The binder, a nanobody (VHH), covered a surface of UPF0213 protein lmo0166 made up of a largely hydrophobic stretch of strand and the helices beside it, including the glutamate-rich C-terminal helix. Every structure was a computed model, and every statement about binding came from a prediction, not a measurement.

Target sequence: MAKASEHFFYVLKCSDNSYYGGYTTDVLRREAEHNAGIRCKYTKTRRPVKVIHFEKFETRSEATKAEAAFKKLSRKNKDAYLIQREEESE

Starting nanobody sequence: EVQLVESGGGLVQPGGSLTLSCAASGFTFRRSFMAWYRQAPGKKRELVAGINSGGETAYMDSVKGRFTISRDNAKNSVYLQMNSLRAEDTAVYYCAAFLASIDINEYWGQGTLVTVSS

Here is the predicted structure of the unmutated complex.
Amino acid sequence: MAKASEHFFYVLKCSDNSYYGGYTTDVLRREAEHNAGIRCKYTKTRRPVKVIHFEKFETRSEATKAEAAFKKLSRKNKDAYLIQREEESE
Amino acid sequence: EVQLVESGGGLVQPGGSLTLSCAASGFTFRRSFMAWYRQAPGKKRELVAGINSGGETAYMDSVKGRFTISRDNAKNSVYLQMNSLRAEDTAVYYCAAFLASIDINEYWGQGTLVTVSS
């Protein structure tokens, strides 16, 4: 392989203070797409959005698993997840 | 209170380099997501680079290979090394922080002006 693909789980904070979790190979390009209203109904009506978190994984499967798990969480548990990830970086 | 203080801006010729710095206080810096944004006159603010608490980075396409974001948790600081500067990089550069435990926002400093002109 000339260069391994990057695989990211990312979180946006939307203009209504909700969170959006997603998968991408390029976080900043995907944020720009969200703010342009491209390929996401949820964020289109909640612009502007800002990246507040991302995690890099070695495989797409790992990153999409993290995305799916985050999307299922209540707002309270999304907050707890982000706080836990912040604490684990110690 | 959260404070973010940017520095290192200035006037440079195309092809030149600058290092921007952002000193942070009032929150647990090592746990934060940190980012550099920029805003050119008449344009919307745009995300340039981000760095998570674990040191992983992401960049906008137009700066990949030219800019490097880094952090020094001992100094509560985040940096943006900008190489091969172009006129289109002219903007006010802003440091931003996010922590889930901080209820409301990213904070902005006053910004630091980068002008790339021959």

Residues were numbered sequentially along each chain, not by an antibody scheme. At the start, binder F33, L47, A58 and F98 rested against target strand residues V51, I52 and F54. Around them, binder R30 and R31 formed salt bridges with target E90, and binder D61, K64 and E106 paired with target R29, D26 and K50, respectively. Each trial modified the best design so far, called the parent.

In trial 1, G54->R in CDR2 was predicted to be favorable for binding. The glycine had only grazed target S89, whereas the arginine lay near target R85. That like-charge pairing did not explain the gain, although a positive charge may have suited the otherwise acidic helix. The change was carried forward.

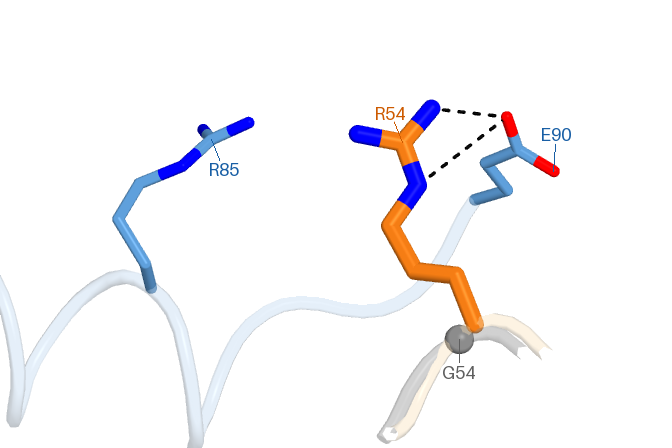
G54->R is shown with target R85 and E90, with the old residue in gray, the new one in orange and target residues in blue. In every panel, a dashed line is a polar contact in that particular model; some don't hold up in repeat predictions, and the text doesn't count them.

Under R54->D in trial 2, predicted affinity for the target fell sharply. The aspartate gave up the position near target R85 and made only marginal contact with target E90. A negative charge was probably unwelcome among the helix's glutamates, and R54 was kept.

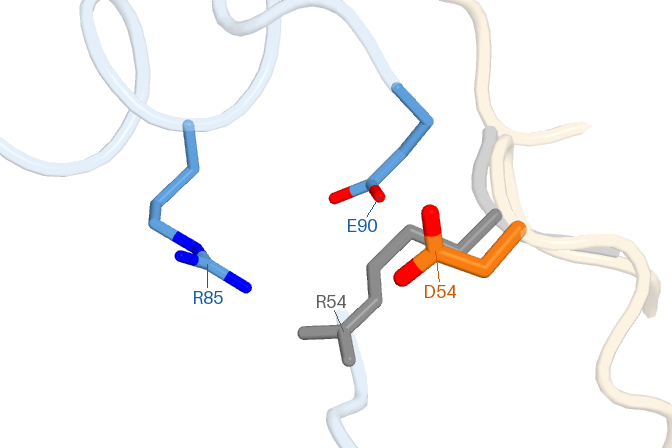
R54->D is shown with target R85 and E90.

Relative to the parent, the trial 3 design with F33->R in CDR1 and Y59->L in CDR2 was predicted to bind far worse. F33 had packed against target V51, I52 and F54. The arginine instead hydrogen-bonded to target H53 and the I52 backbone and formed a salt bridge with target E86, while binder L47 lost target V51. Position 59 stayed at the fringe, near target D26 and L28. Lost hydrophobic packing was the likelier cause, although the changes were not separated.

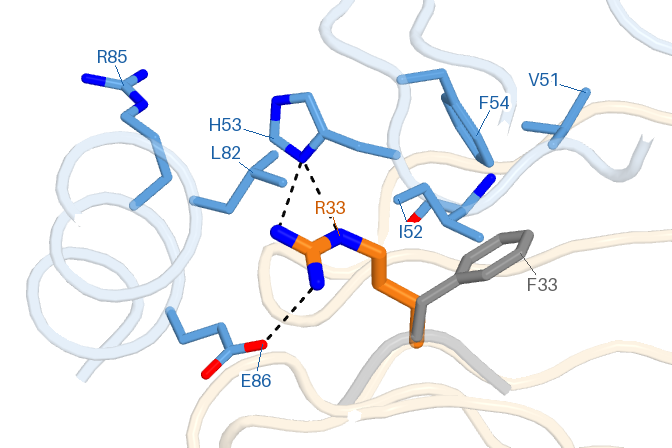
F33->R is shown with target V51, I52, H53, F54 and E86.

In trial 4, L99->V in CDR3 was computed to favor binding. Both side chains only brushed target E86, but elsewhere in the loop the backbone of I104 gained a hydrogen bond to target Y19, and D103 came near the like-charged target D79. The β-branched valine may have acted by reshaping the loop. This design became the parent.

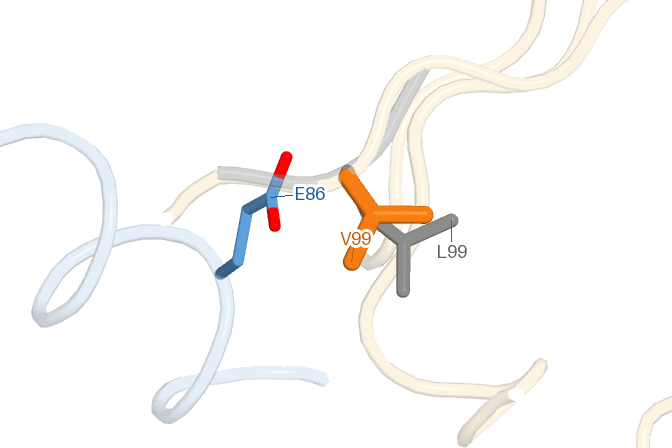
L99->V is shown beside target E86.

Under R31->I in CDR1 and E106->D in CDR3, in trial 5, modelled affinity dropped steeply. Isoleucine still touched target E86 but lacked the arginine's packing and salt bridge with target E87. The shorter aspartate kept the salt bridge to target K50 without packing against it, and binder F98 also lost that lysine. Either change could have been responsible.

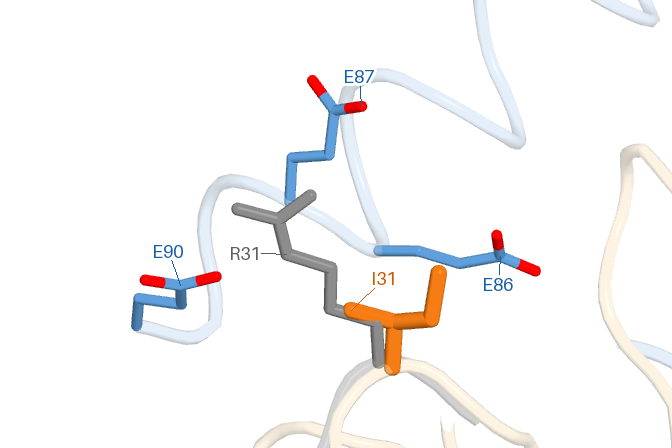
R31->I is shown with target E86, E87 and E90.

In trial 6, the design with A58->L in CDR2 was expected to bind worse than the parent. Alanine had rested on target F54, and leucine additionally reached target F8, V27 and L28. However, binder L47 lost target V51 and binder M60 lost target L28, suggesting that the larger side chain displaced its neighbors.

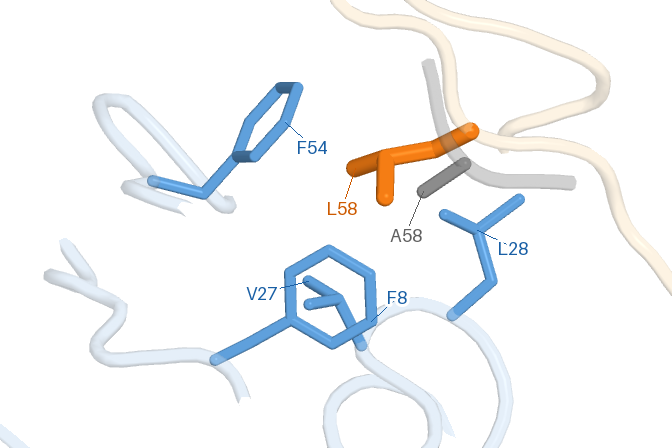
A58->L is shown with target F8, V27, L28 and F54.

In trial 7, N52->W in CDR2 was predicted to be strongly unfavorable. The asparagine had lain against target F54 and hydrogen-bonded to its backbone. The tryptophan variant could not be placed reliably on the target, so its contacts were unknown. The indole was plausibly too large to take over this short polar link.

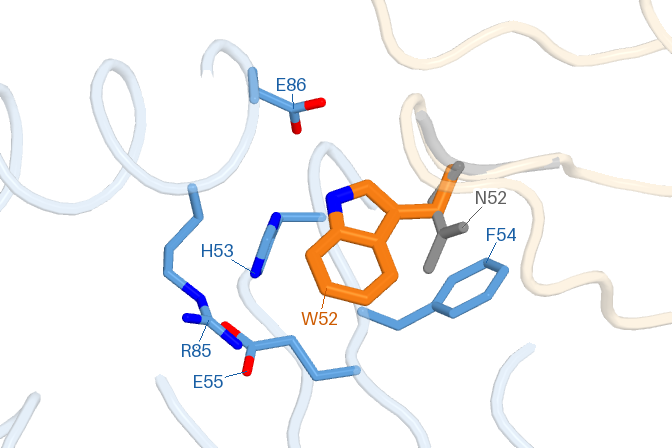
N52->W is shown with target H53, F54, E55, R85 and E86.

With R31->L and E106->R in trial 8, computed affinity went down markedly. Leucine retained contact with target E86 but lost the salt bridge to target E87. The new arginine still lay against target K50, now as a like charge. Hydrogen bonds gained between binder S101 and target E86 apparently did not make up for the lost charge pairs.

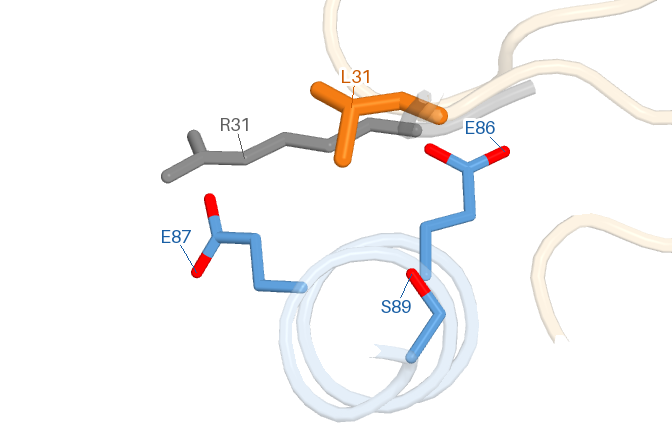
R31->L is shown with target E86, E87 and S89.

Compared with the parent, S32->M in CDR1 with N52->L, in trial 9, gave much weaker predicted binding. Position 32 hardly engaged target E86 in either form. Leucine preserved the packing on target F54 but could not hydrogen-bond to its backbone. Binder S53 gained hydrogen bonds to target E86, while binder A100 lost its own and binder K64 lost its salt bridge to target D26. The result fitted a need for asparagine at position 52, without excluding an effect of the methionine.

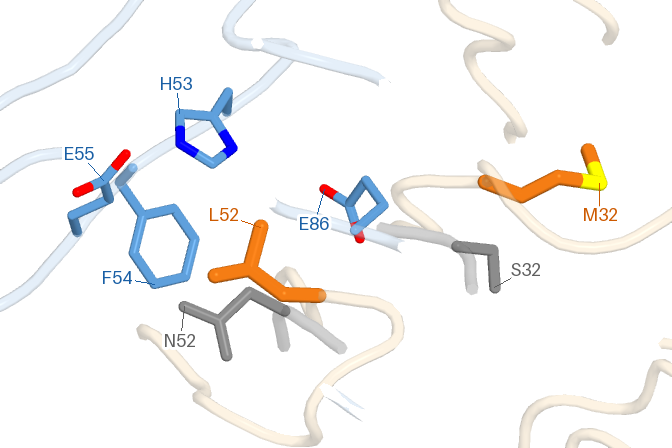
N52->L and S32->M are shown with target H53, F54, E55 and E86.

In trial 10, F33->W was modelled as highly unfavorable for binding. Tryptophan covered the same target residues, V51, I52 and F54, and added a hydrogen bond to the I52 backbone. Binder L47 and F98 nevertheless lost their packing on target V51 and K50, respectively, which pointed to crowding by the larger ring.

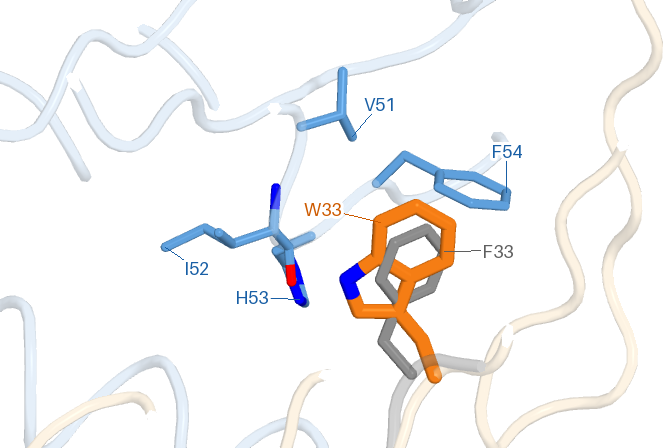
F33->W is shown with target V51, I52, H53 and F54.

Under R31->I and R54->N in trial 11, expected affinity declined greatly. Isoleucine lay against target R85 and E86 without the salt bridge to target E87. R54 had rested on target E90 in this parent, whereas asparagine found no stable partner. Removing two positive charges from beside the acidic helix was a plausible cause, although contacts with target R29 and Y19 were also lost farther away.

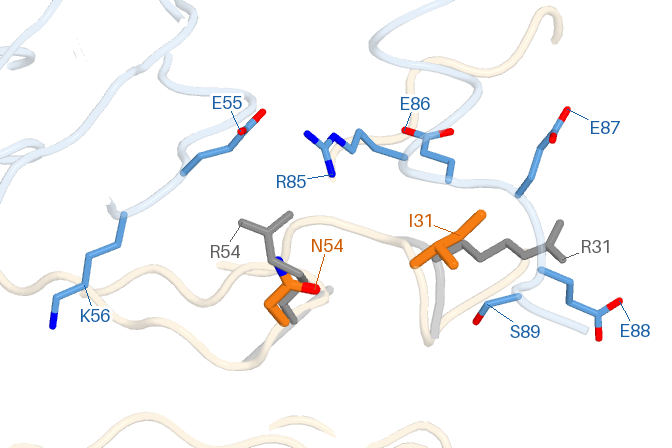
R31->I and R54->N are shown with target E55, K56 and R85 through S89.

In trial 12, the Y59->F variant was predicted to bind about as well as the parent. Both rings only skirted target D26 and L28, so the hydroxyl appeared to contribute little. The parent kept Y59.

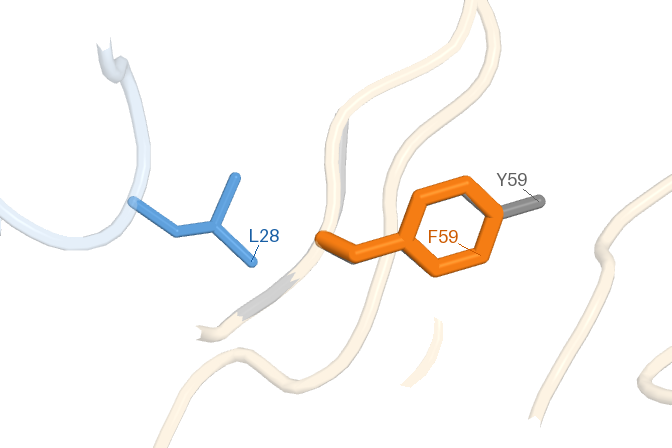
Y59->F is shown beside target L28.

In trial 13, T57->L in CDR2 was computed to be neutral for binding. Neither side chain made more than glancing contact with target F8 and F54. Binder S53 gained a hydrogen bond to target S89 while binder M60 lost target L28, shifts that may have offset each other. The change was not retained.

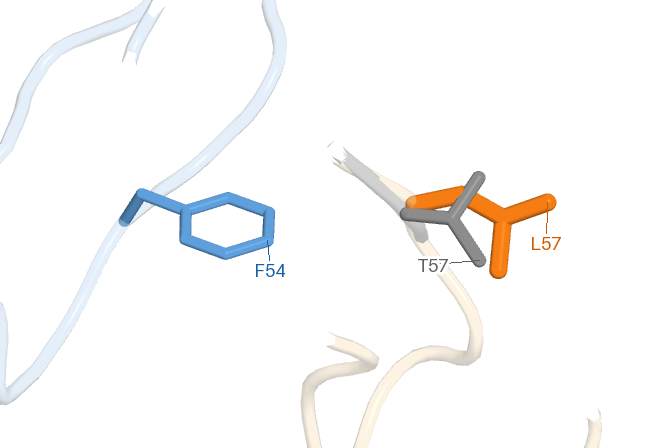
T57->L is shown beside target F54.

Under G50->F in CDR2, in trial 14, predicted affinity went far down. The glycine had been just within reach of target F54, and no dependable bound arrangement emerged for the phenylalanine variant. The light contact probably reflected glycine's small size and did not mean there was room for a ring.

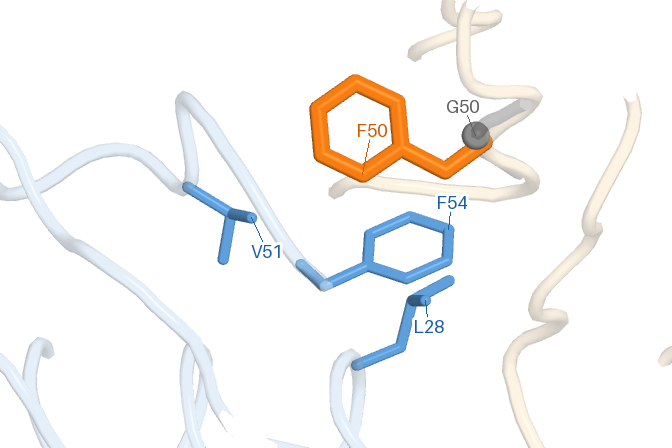
G50->F is shown with target L28, V51 and F54.

Relative to the parent, D103->Y in CDR3, in trial 15, was expected to weaken binding. The aspartate had formed a salt bridge with target R75 despite lying near target D79. Tyrosine lost that bridge and scarcely met D79, and binder A100 lost its contacts with target L82 and E86. The charge pair may have helped hold the loop in place.

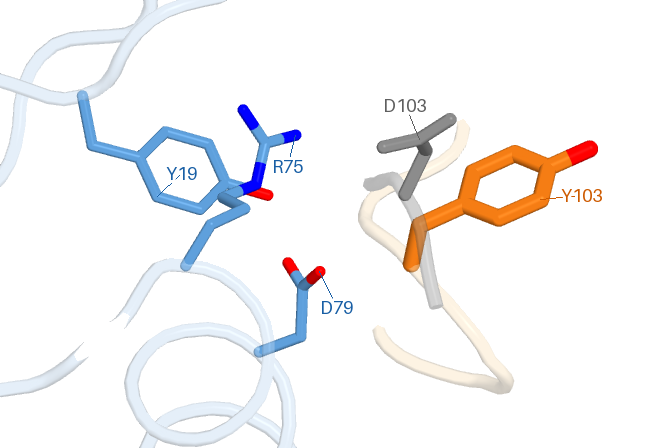
D103->Y is shown with target Y19, R75 and D79.

In trial 16, F33->L together with S101->G in CDR3 was predicted to be favorable for binding. Leucine maintained the packing on target V51, I52 and F54, and position 101 remained in only slight contact with target D79 and I83. The contacts therefore did not explain the gain, and neither change could be credited alone. Both were carried forward.

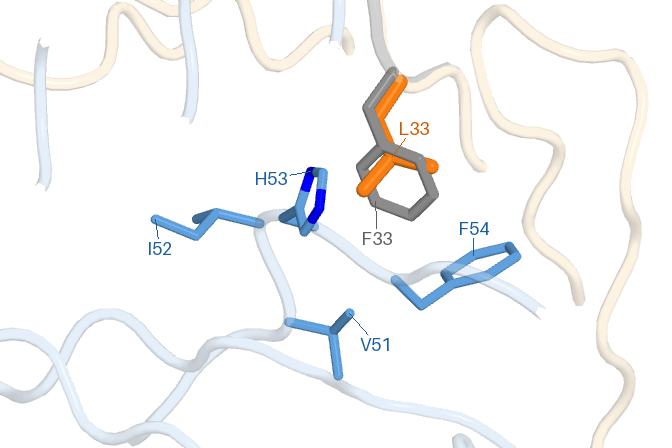
F33->L is shown with target V51, I52, H53 and F54.

The best design came from trial 16 and combined F33->L, G54->R, L99->V and S101->G. Its interface was modelled with confidence, and it was predicted to bind far better than the starting nanobody.

Final nanobody sequence: EVQLVESGGGLVQPGGSLTLSCAASGFTFRRSLMAWYRQAPGKKRELVAGINSRGETAYMDSVKGRFTISRDNAKNSVYLQMNSLRAEDTAVYYCAAFVAGIDINEYWGQGTLVTVSS

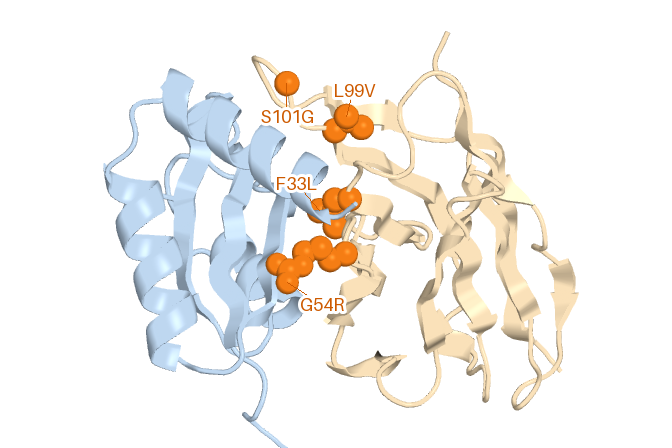
The final complex is shown with the target in pale blue, the binder in pale orange and the side chains that differ from the start as orange spheres.

Overall, the predictions favored a closely fitted hydrophobic center surrounded by complementary charges. Over target V51, I52 and F54, they favored leucine or phenylalanine at binder position 33, asparagine at 52 to hydrogen-bond to the strand backbone, and small residues at 50 and 58. Toward the acidic helix, the better designs carried arginine at binder positions 31 and 54, while binder D103 and E106 met target R75 and K50. Valine was preferred to leucine at binder position 99, glycine at 101 was compatible with the best result, and positions 57 and 59 tolerated T57->L and Y59->F. The changes to avoid were those that added bulk at the center, placed a charge on the hydrophobic patch or removed the peripheral salt bridges, even when they created new contacts.